The starting design was a 118-residue nanobody, modelled with its binding loops and part of its framework against the archaeal protein ArsC. Both the structures and the binding outcomes described here were computed, and none was measured. Residues are numbered sequentially along each chain, without an antibody numbering scheme.

The target sequence was: MKKRILFICTHNANRSQIAEGFVNNLYSDRYEAYSAGMQPTEINPISIEIMKEIGIDISKYKSKGIEDFLDKEFDYVVMLCDSSVGCPFFPGGKEYIHMNFEDPSVFKGNEEDIMTSYRKLRDEIGKWIKDTFIDSKK

The starting nanobody was: QVQLQESGGGLVQPGGSLRLSCIASGRTVSISTMGWFRQVPGKERTFVSGILLSLGLIYYVNSVKGRFTISRDRAKNTVYLQMNSLKPEDTAVYYCAADIYYTGQIYWGQGTQVTVSS

The predicted pose of the binder on its target:
């Protein structure tokens, strides 16, 4: 039976969606991932684009609130919270992991600077997931 | 260190209301999230409601949504839980909780009994 992972960030627009995309597209033989936000908005088109660049389609994903998941249980709950915002209580996890990735909504610069920063974030999230859920679980 | 003290529990008839209070003391500036959990004897504590203090974000477990309201008095370092339309299944010990240092370390109060009986 697949292990269930919930990724939580502030808006469920970038970081947690990217993480969900990596798990469900690369590691779906072992894991089933979900994502939510404390204050959901909409998935960011930039995140859709940079994931498409590496062959992962998240264009149909929806931004969802943590309240939709409070009656569900997960093997892992991953808190992608900013240090300035903090993390919500989420009771349905068997194991909790805290990892801080920068909120990309604050990235500045011209369009190419912003795209480069999103690609860096994407790659950092992808590497962290592999290190945490694949390599460390041997 | 942070200390949490609940009050406001009691006995009430179905359909009634109670207001719980949780006063935080000690290093309260370090608190990022406060909320309420409840525990029925023989079962694990379950989440009721939370408030993320930095953004004022409020959320509830579905079974209490629309009936319970969490709020904060910043000047008094106090969090409240207004419980309306109470049902027998709301009977539990209610615990205040606070998260410190954004690391998932949770401090707990001693609990306050809420009993809803006909």
């Amino acid at each position: 039976m697949k292990k269930r992972i919930l990724f939580i960030c502030t808006h469920n627009a970038n970081r947690s969606q990217i993480a969900e995309g990596f798990v469900n597209n690369l590691y779906s033989d072992r894991y089933e991932a979900y994502s939510a936000g404390m204050q959901p908005t909409e998935i960011n088109p930039i995140s859709i684009e940079i994931m498409k660049e590496i062959g992962i389609d998240i264009s149909k994903y929806k931004s969802k609130g943590i309240e939709d998941f409070l009656d569900k249980e997960f093997d892992y709950v991953v808190m992608l919270c900013d240090s300035s915002v903090g993390c919500p209580f989420f009771p349905g996890g068997k194991e909790y992991i805290h990892m801080n990735f920068e909120d990309p909504s604050v990235f500045k610069g011209n369009e190419e600077d912003i795209m480069t920063s999103y690609r860096k974030l994407r790659d950092e999230i992808g590497k962290w997931i592999k290190d945490t859920f694949i390599d460390s679980k041997k | 260190q942070v200390q949490l003290q609940e009050s406001g529990g009691g006995l009430v008839q179905p359909g009634g209301s109670l207001r719980l209070s949780c006063i935080a003391s000690g290093r309260t500036v370090s608190i990022s999230t406060m909320g309420w959990f409840r525990q029925v004897p023989g079962k694990e504590r379950t989440f009721v409601s939370g408030i993320l203090l930095s953004l004022g974000l409020i959320y509830y477990v579905n079974s209490v949504k629309g009936r319970f309201t969490i709020s904060r008095d910043r000047a008094k370092n106090t969090v409240y839980l207004q419980m309306n339309s109470l049902k027998p299944e709301d009977t539990a010990v209610y615990y205040c909780a606070a998260d410190i240092y954004y690391t998932g370390q949770i401090y707990w109060g001693q609990g306050t009994q809420v009993t809803v009986s006909s």

The interface centred on the target's loop from S83 to P91. Binder residues T33, F37, F47, A97, D99 and I106 surrounded target F89, while T33, S54 and Y59 hydrogen-bonded to the loop's backbone at C87, V85 and F89, respectively. The binder's CDR2 also covered target M38 and Q39, and its framework held target E67 through a salt bridge from K65 and a backbone hydrogen bond from Y60. Each round mutated the best design so far, called the template.

In the first round, G35E was predicted to impair engagement with the target severely. Binder G35, in CDR1, had lain at the edge of target F89, and the variant could not be placed reliably. Glutamate probably brought bulk and charge into space that the aromatic ring needed.

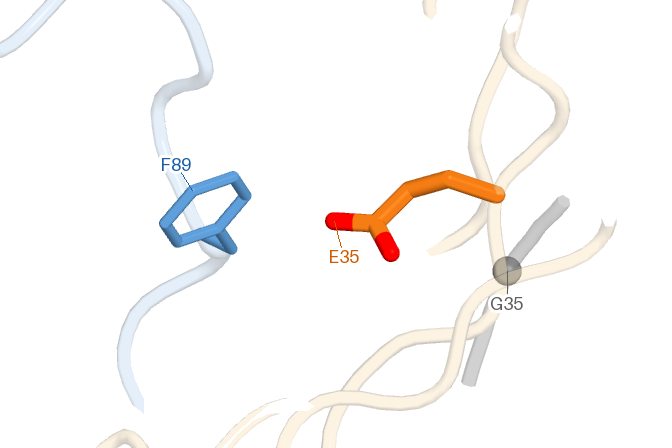
G35E beside target F89, with the old side chain in gray, the new one in orange and the target in blue. Here and below, any dashes link polar atoms that lie close in one sampled model; a bond that most other predictions lack is treated as absent in the text.

Introducing G104L into CDR3 kept the predicted affinity about level. The glycine had only grazed target H98, on a strand, whereas leucine rested against it. That extra contact brought no evident benefit, and the template was retained.

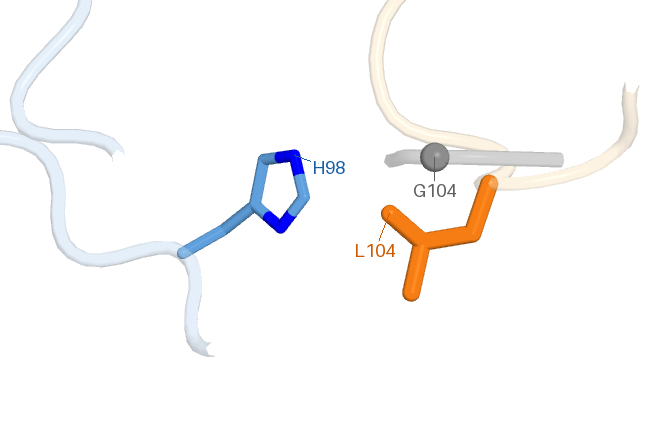
G104L beside target H98.

L52F+G104S yielded a much looser binder in the prediction. Binder L52, in CDR2, had nestled among target M38, V85, G86 and C87, and the variant had no dependable binding position. A rigid ring may have crowded that niche, although the serine replacing G104 near target H98 could also have contributed.

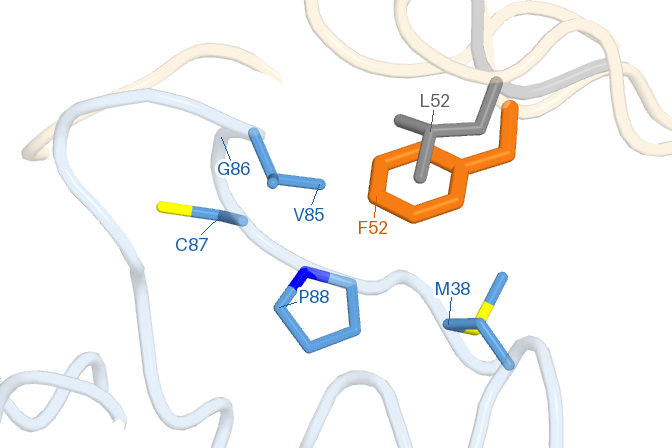
L52F among target M38 and V85 to P88.

Variant L57G+Y102F was computed to be strongly affinity-lowering. Glycine removed the CDR2 side chain covering target M38 and Q39, and phenylalanine removed the hydroxyl from a CDR3 ring lying against target S83 and G86. No credible complex emerged. Lost nonpolar cover and a more flexible CDR2 were plausible causes, but the mutations were not separated.

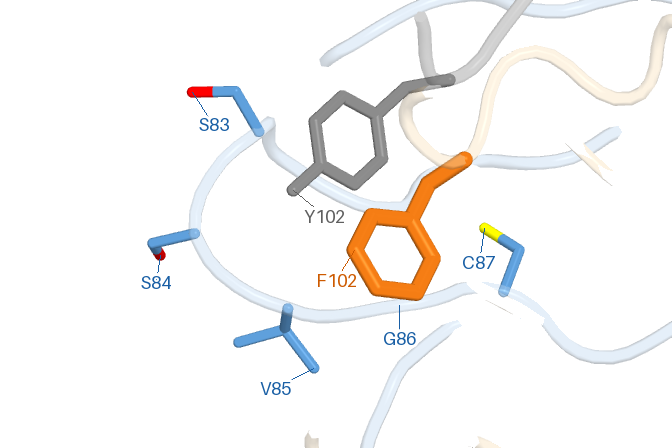
Y102F beside target S83 to C87.

Predicted binding after T33M+A97V was greatly reduced. Binder T33 in CDR1 and A97 in CDR3 had both touched target F89, and the variant's placement was uncertain. Methionine could not supply threonine's side-chain hydrogen bond to the target C87 backbone, and both larger residues may have narrowed the pocket.

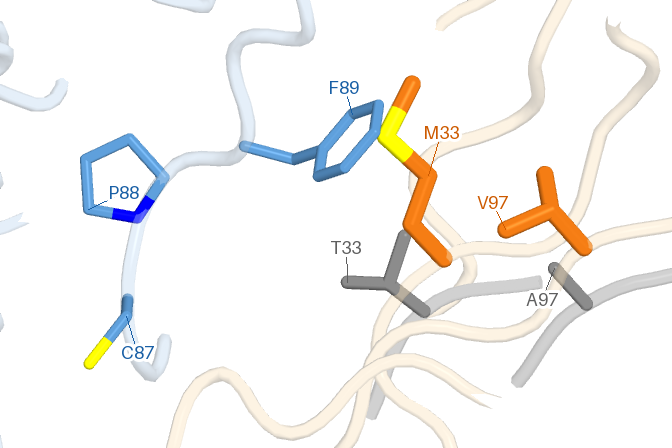
T33M+A97V around target C87, P88 and F89.

When the binder took on L52E+Y102Q, its modelled engagement was badly impaired. Glutamate put a charge into the largely nonpolar niche by target M38 and V85, while glutamine replaced the ring beside target S83 and G86. The cost of burying a carboxylate offered one explanation, though no trustworthy model of the complex was available to check it.

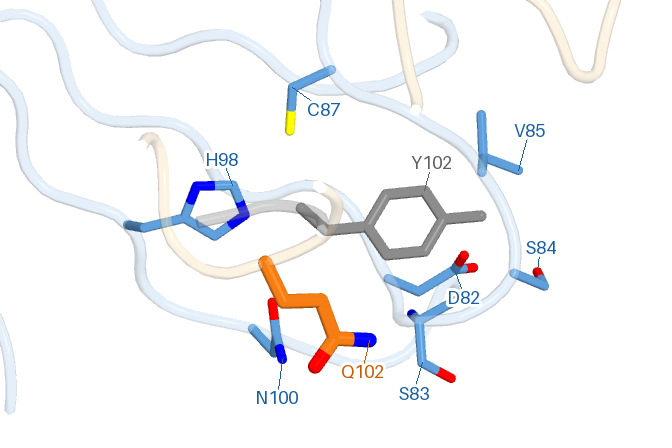
Y102Q near target D82 to V85, C87, H98 and N100.

Introducing T103W+I106A into CDR3 lowered the predicted affinity sharply. Binder T103 had just brushed target H98, and I106 had lined the pocket for target F89. The variant found no settled position, perhaps because alanine left that ring less enclosed or because tryptophan was too large for its surroundings.

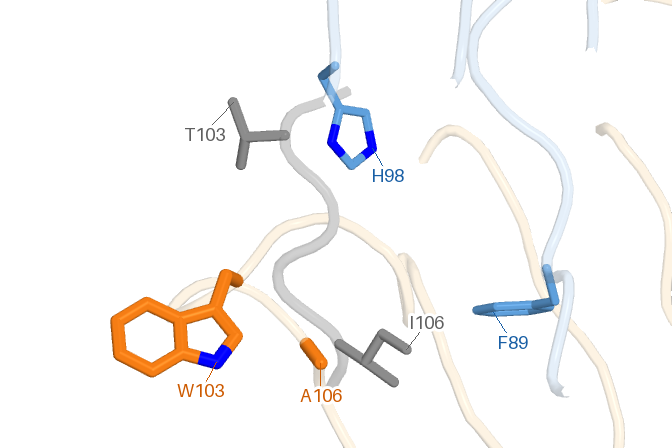
T103W+I106A with target F89 and H98, the variant overlaid on the template's pose.

Y59F+A97D gave a far looser binder by computation. Binder Y59, in CDR2, had lain against target I66, E67 and P88 and hydrogen-bonded to the F89 backbone. Phenylalanine lacked the hydroxyl for that bond, while aspartate introduced charge where A97 had met the F89 ring. Either could have explained why the variant resisted reliable placement.

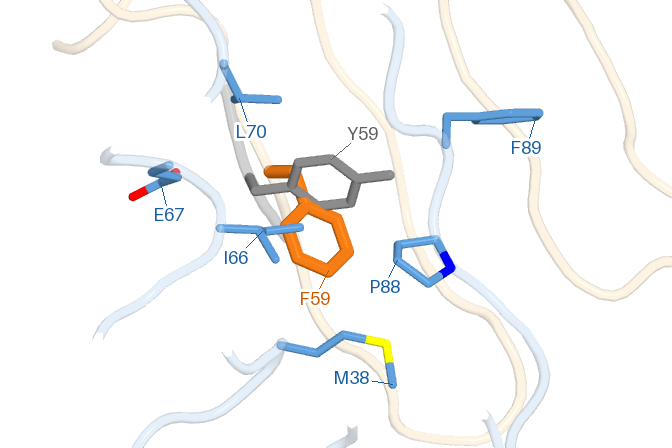
Y59F near target I66, E67, P88 and F89, the variant overlaid on the template's pose.

Variant L57V+G104L was predicted to be affinity-enhancing and became the template. Binder V57 kept leucine's contacts with target M38 and Q39, and L104 again met target H98. Since G104L alone had been neutral, the gain pointed to L57V or to the pairing. The shorter, branched valine may have fitted better, but the contacts did not show why.

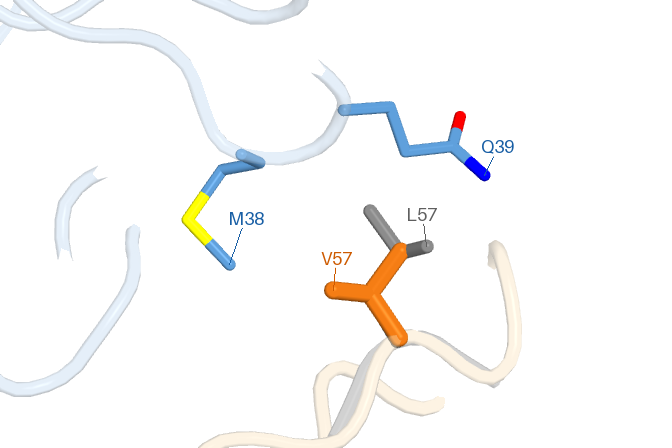
L57V against target M38 and Q39.

Computed binding after Y59K+Y101F fell steeply. Lysine removed the ring that now spanned target M38, I66, E67 and P88, along with the hydroxyl bonded to F89. In CDR3, Y101 lost its hydroxyl beside target S83, V85 and G86. No convincing complex formed, suggesting that any attraction between lysine and target E67 could not offset these losses.

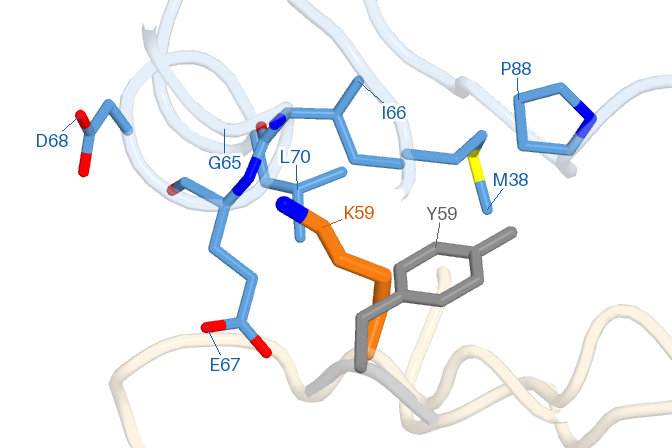
Y59K near target M38, I66, E67 and P88, the variant overlaid on the template's pose.

With S30E+D99I, the binder's expected engagement was enhanced, and both mutations were carried forward. Position 30, in CDR1, made no lasting target contact as either residue. Binder I99 touched target F89 as aspartate had, but a hydrocarbon presumably suited the ring better than a carboxylate, although this mutation was not tested alone. Elsewhere, binder L104 gained contact with target M79, and binder L55 lost contact with target Q39.

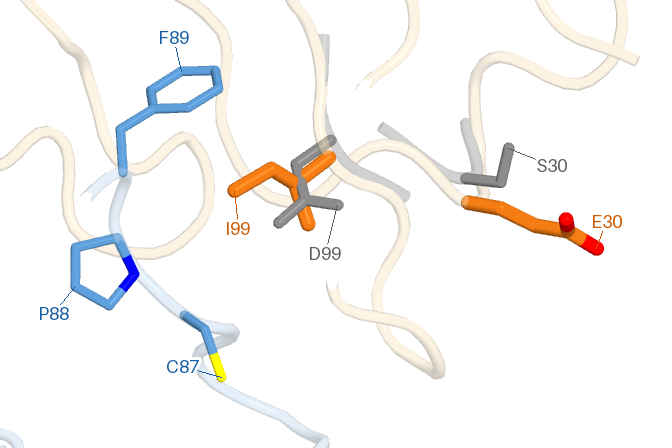
S30E+D99I, shown with target C87, P88 and F89.

Introducing Y59F+Y102N lowered the modelled affinity greatly. Binder F59 still lay against target M38, I66 and E67, but lost both the contact with P88 and the hydrogen bond to F89. Binder N102 sat more closely against target S83 than tyrosine had. The lost contacts implicated the hydroxyl of Y59, without excluding an effect of the asparagine.

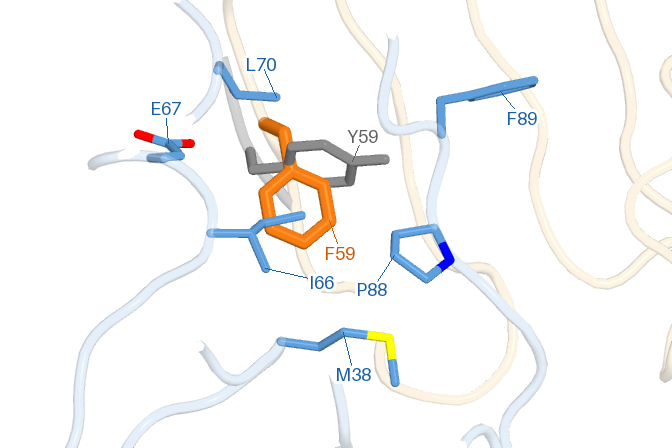
Y59F among target M38, I66, E67, L70, P88 and F89.

Y102G, applied alone, yielded a tighter predicted binder and became the template. The tyrosine had by then only skimmed target S83, and glycine lightly touched target H98. Binder L52 also lost contact with target G86, and binder S54 lost its packing against V85 while keeping the hydrogen bond. These contacts did not explain the gain; glycine may have let CDR3 adopt a more comfortable shape.

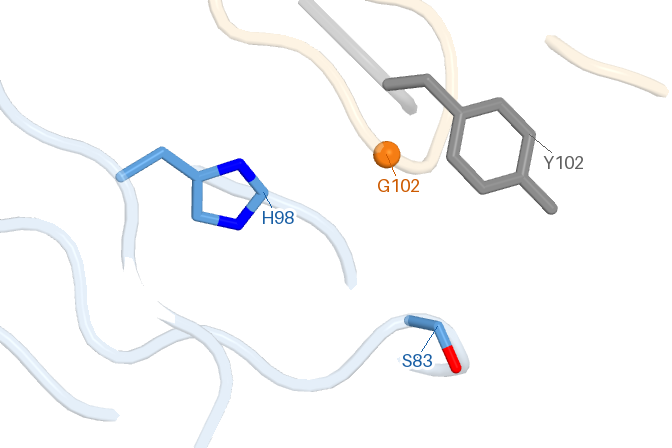
Y102G near target S83 and H98.

Variant S54A+Y101K was computed to be affinity-preserving and was not adopted. In CDR2, alanine gave up the hydrogen bond to target V85 and only grazed S84 and V85. Lysine exchanged the contacts of Y101 with target S84 to G86 for a faint one with S83. This edge of the interface therefore appeared tolerant of change.

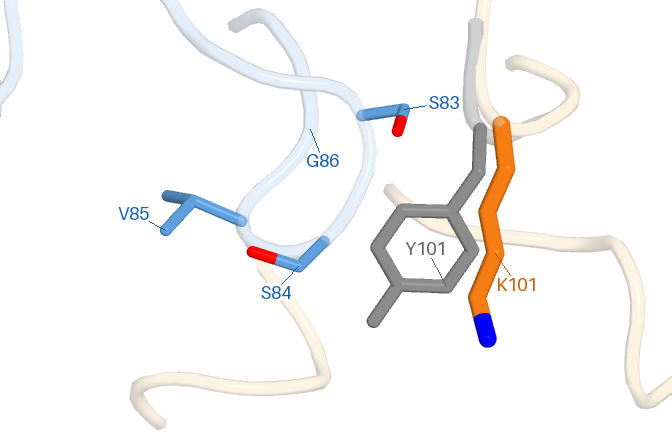
Y101K beside target S83 to G86.

Predicted binding after L52V+T103S was essentially unchanged, so the template stood. Binder V52 kept leucine's contact with target M38 and added P88, while binder L55 also reached M38. Position 103 had no persistent contact before or after. A somewhat smaller aliphatic residue seemed sufficient at position 52.

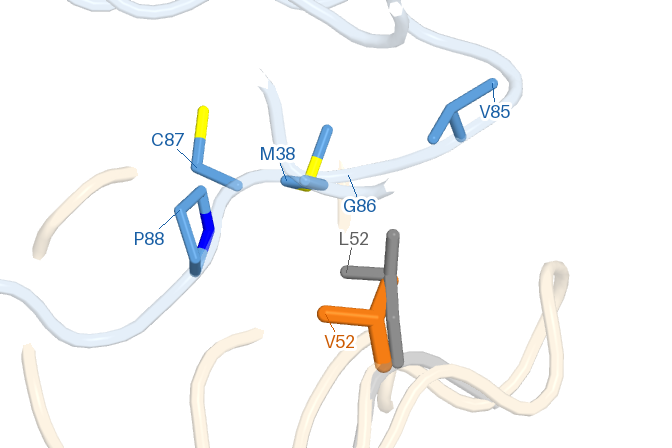
L52V among target M38 and V85 to P88.

When the binder took on S54D+Y59M, its predicted engagement was heavily impaired. Aspartate lost the hydrogen bond to target V85. Methionine retained target I66 and P88 but lost M38, E67, L70 and the bond to F89, and binder Y60 no longer bonded to target E67. New contacts from binder L52 to target C87 and binder L55 to target Q39 did not compensate. Because losing the serine's bond had been tolerated earlier, the missing tyrosine was the likelier cause, although aspartate's charge may have added to it.

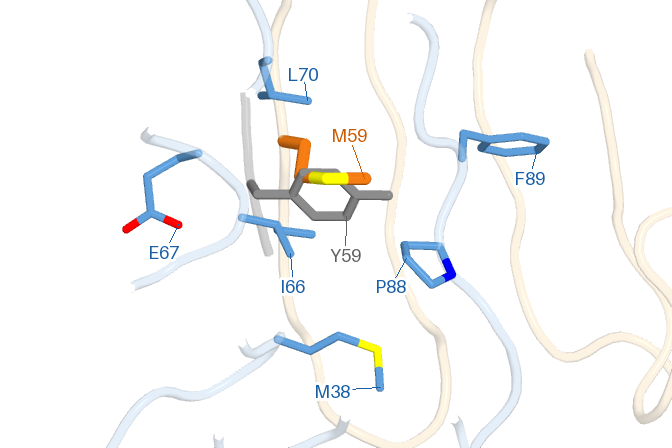
Y59M among target M38, I66, E67, L70, P88 and F89.

Introducing Y59R+I106E cut the computed affinity drastically. Arginine displaced the tyrosine bridging the target's helix at I66 and its loop at P88, while glutamate replaced a hydrophobic neighbour of target F89. The variant could not be positioned with any certainty, consistent with charge being unwelcome at one or both sites.

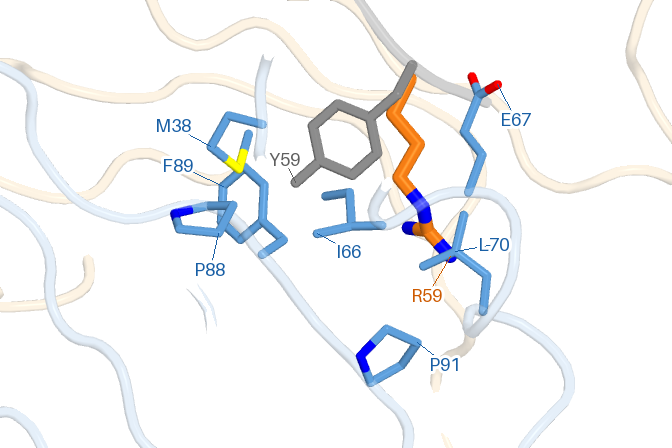
Y59R near target I66, E67, P88 and F89, the variant overlaid on the template's pose.

L52A+S54M produced a much looser binder in the model. Binder A52 scarcely reached target M38, M54 traded the hydrogen bond to target V85 for glancing contacts with S84 and V85, and binder Y59 lost contact with target L70. Alanine may have been too small where valine had sufficed, or methionine too large where alanine had been accepted.

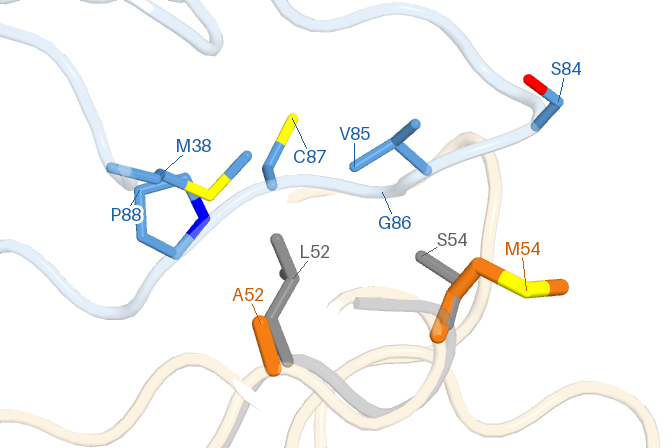
L52A+S54M beside target M38 and S84 to P88.

The best design overall carried S30E+L57V+D99I+Y102G+G104L. It was predicted to bind far better than the starting nanobody, and its interface was modelled with confidence.

Its sequence was: QVQLQESGGGLVQPGGSLRLSCIASGRTVEISTMGWFRQVPGKERTFVSGILLSLGVIYYVNSVKGRFTISRDRAKNTVYLQMNSLKPEDTAVYYCAAIIYGTLQIYWGQGTQVTVSS

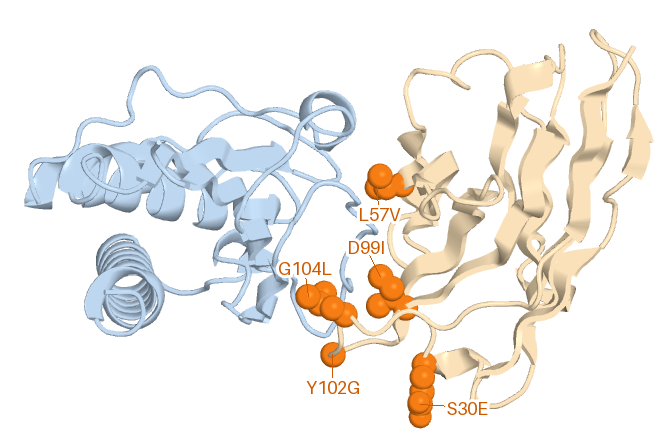
The final complex, with the target in pale blue, the binder in pale orange and the side chains that differ from the start as orange spheres.

Taken together, the predictions favored a snug, uncharged pocket for target F89, lined by binder T33, F37, F47, A97, I99 and I106, with glycine left at position 35. They favored tyrosine at position 59, its ring spanning the target's helix and loop and its hydroxyl bonded to the F89 backbone. Every variant replacing it fared much worse, though each carried a second mutation. The hydrogen bond from binder T33 to target C87 and the hold of binder Y60 and K65 on target E67 also persisted in the best design.

Around this core, the predictions favored medium aliphatic side chains: leucine or valine at binder position 52 against target M38, valine at 57 against Q39, and leucine at 104 against M79, C87, Y96 and H98. Small residues suited position 54, and glycine suited 102. The changes to avoid, on these mostly paired comparisons, were added charge or bulk around target F89, loss of the binder's Y59 hydroxyl, and stripping down the side chains at binder positions 52, 57 and 106.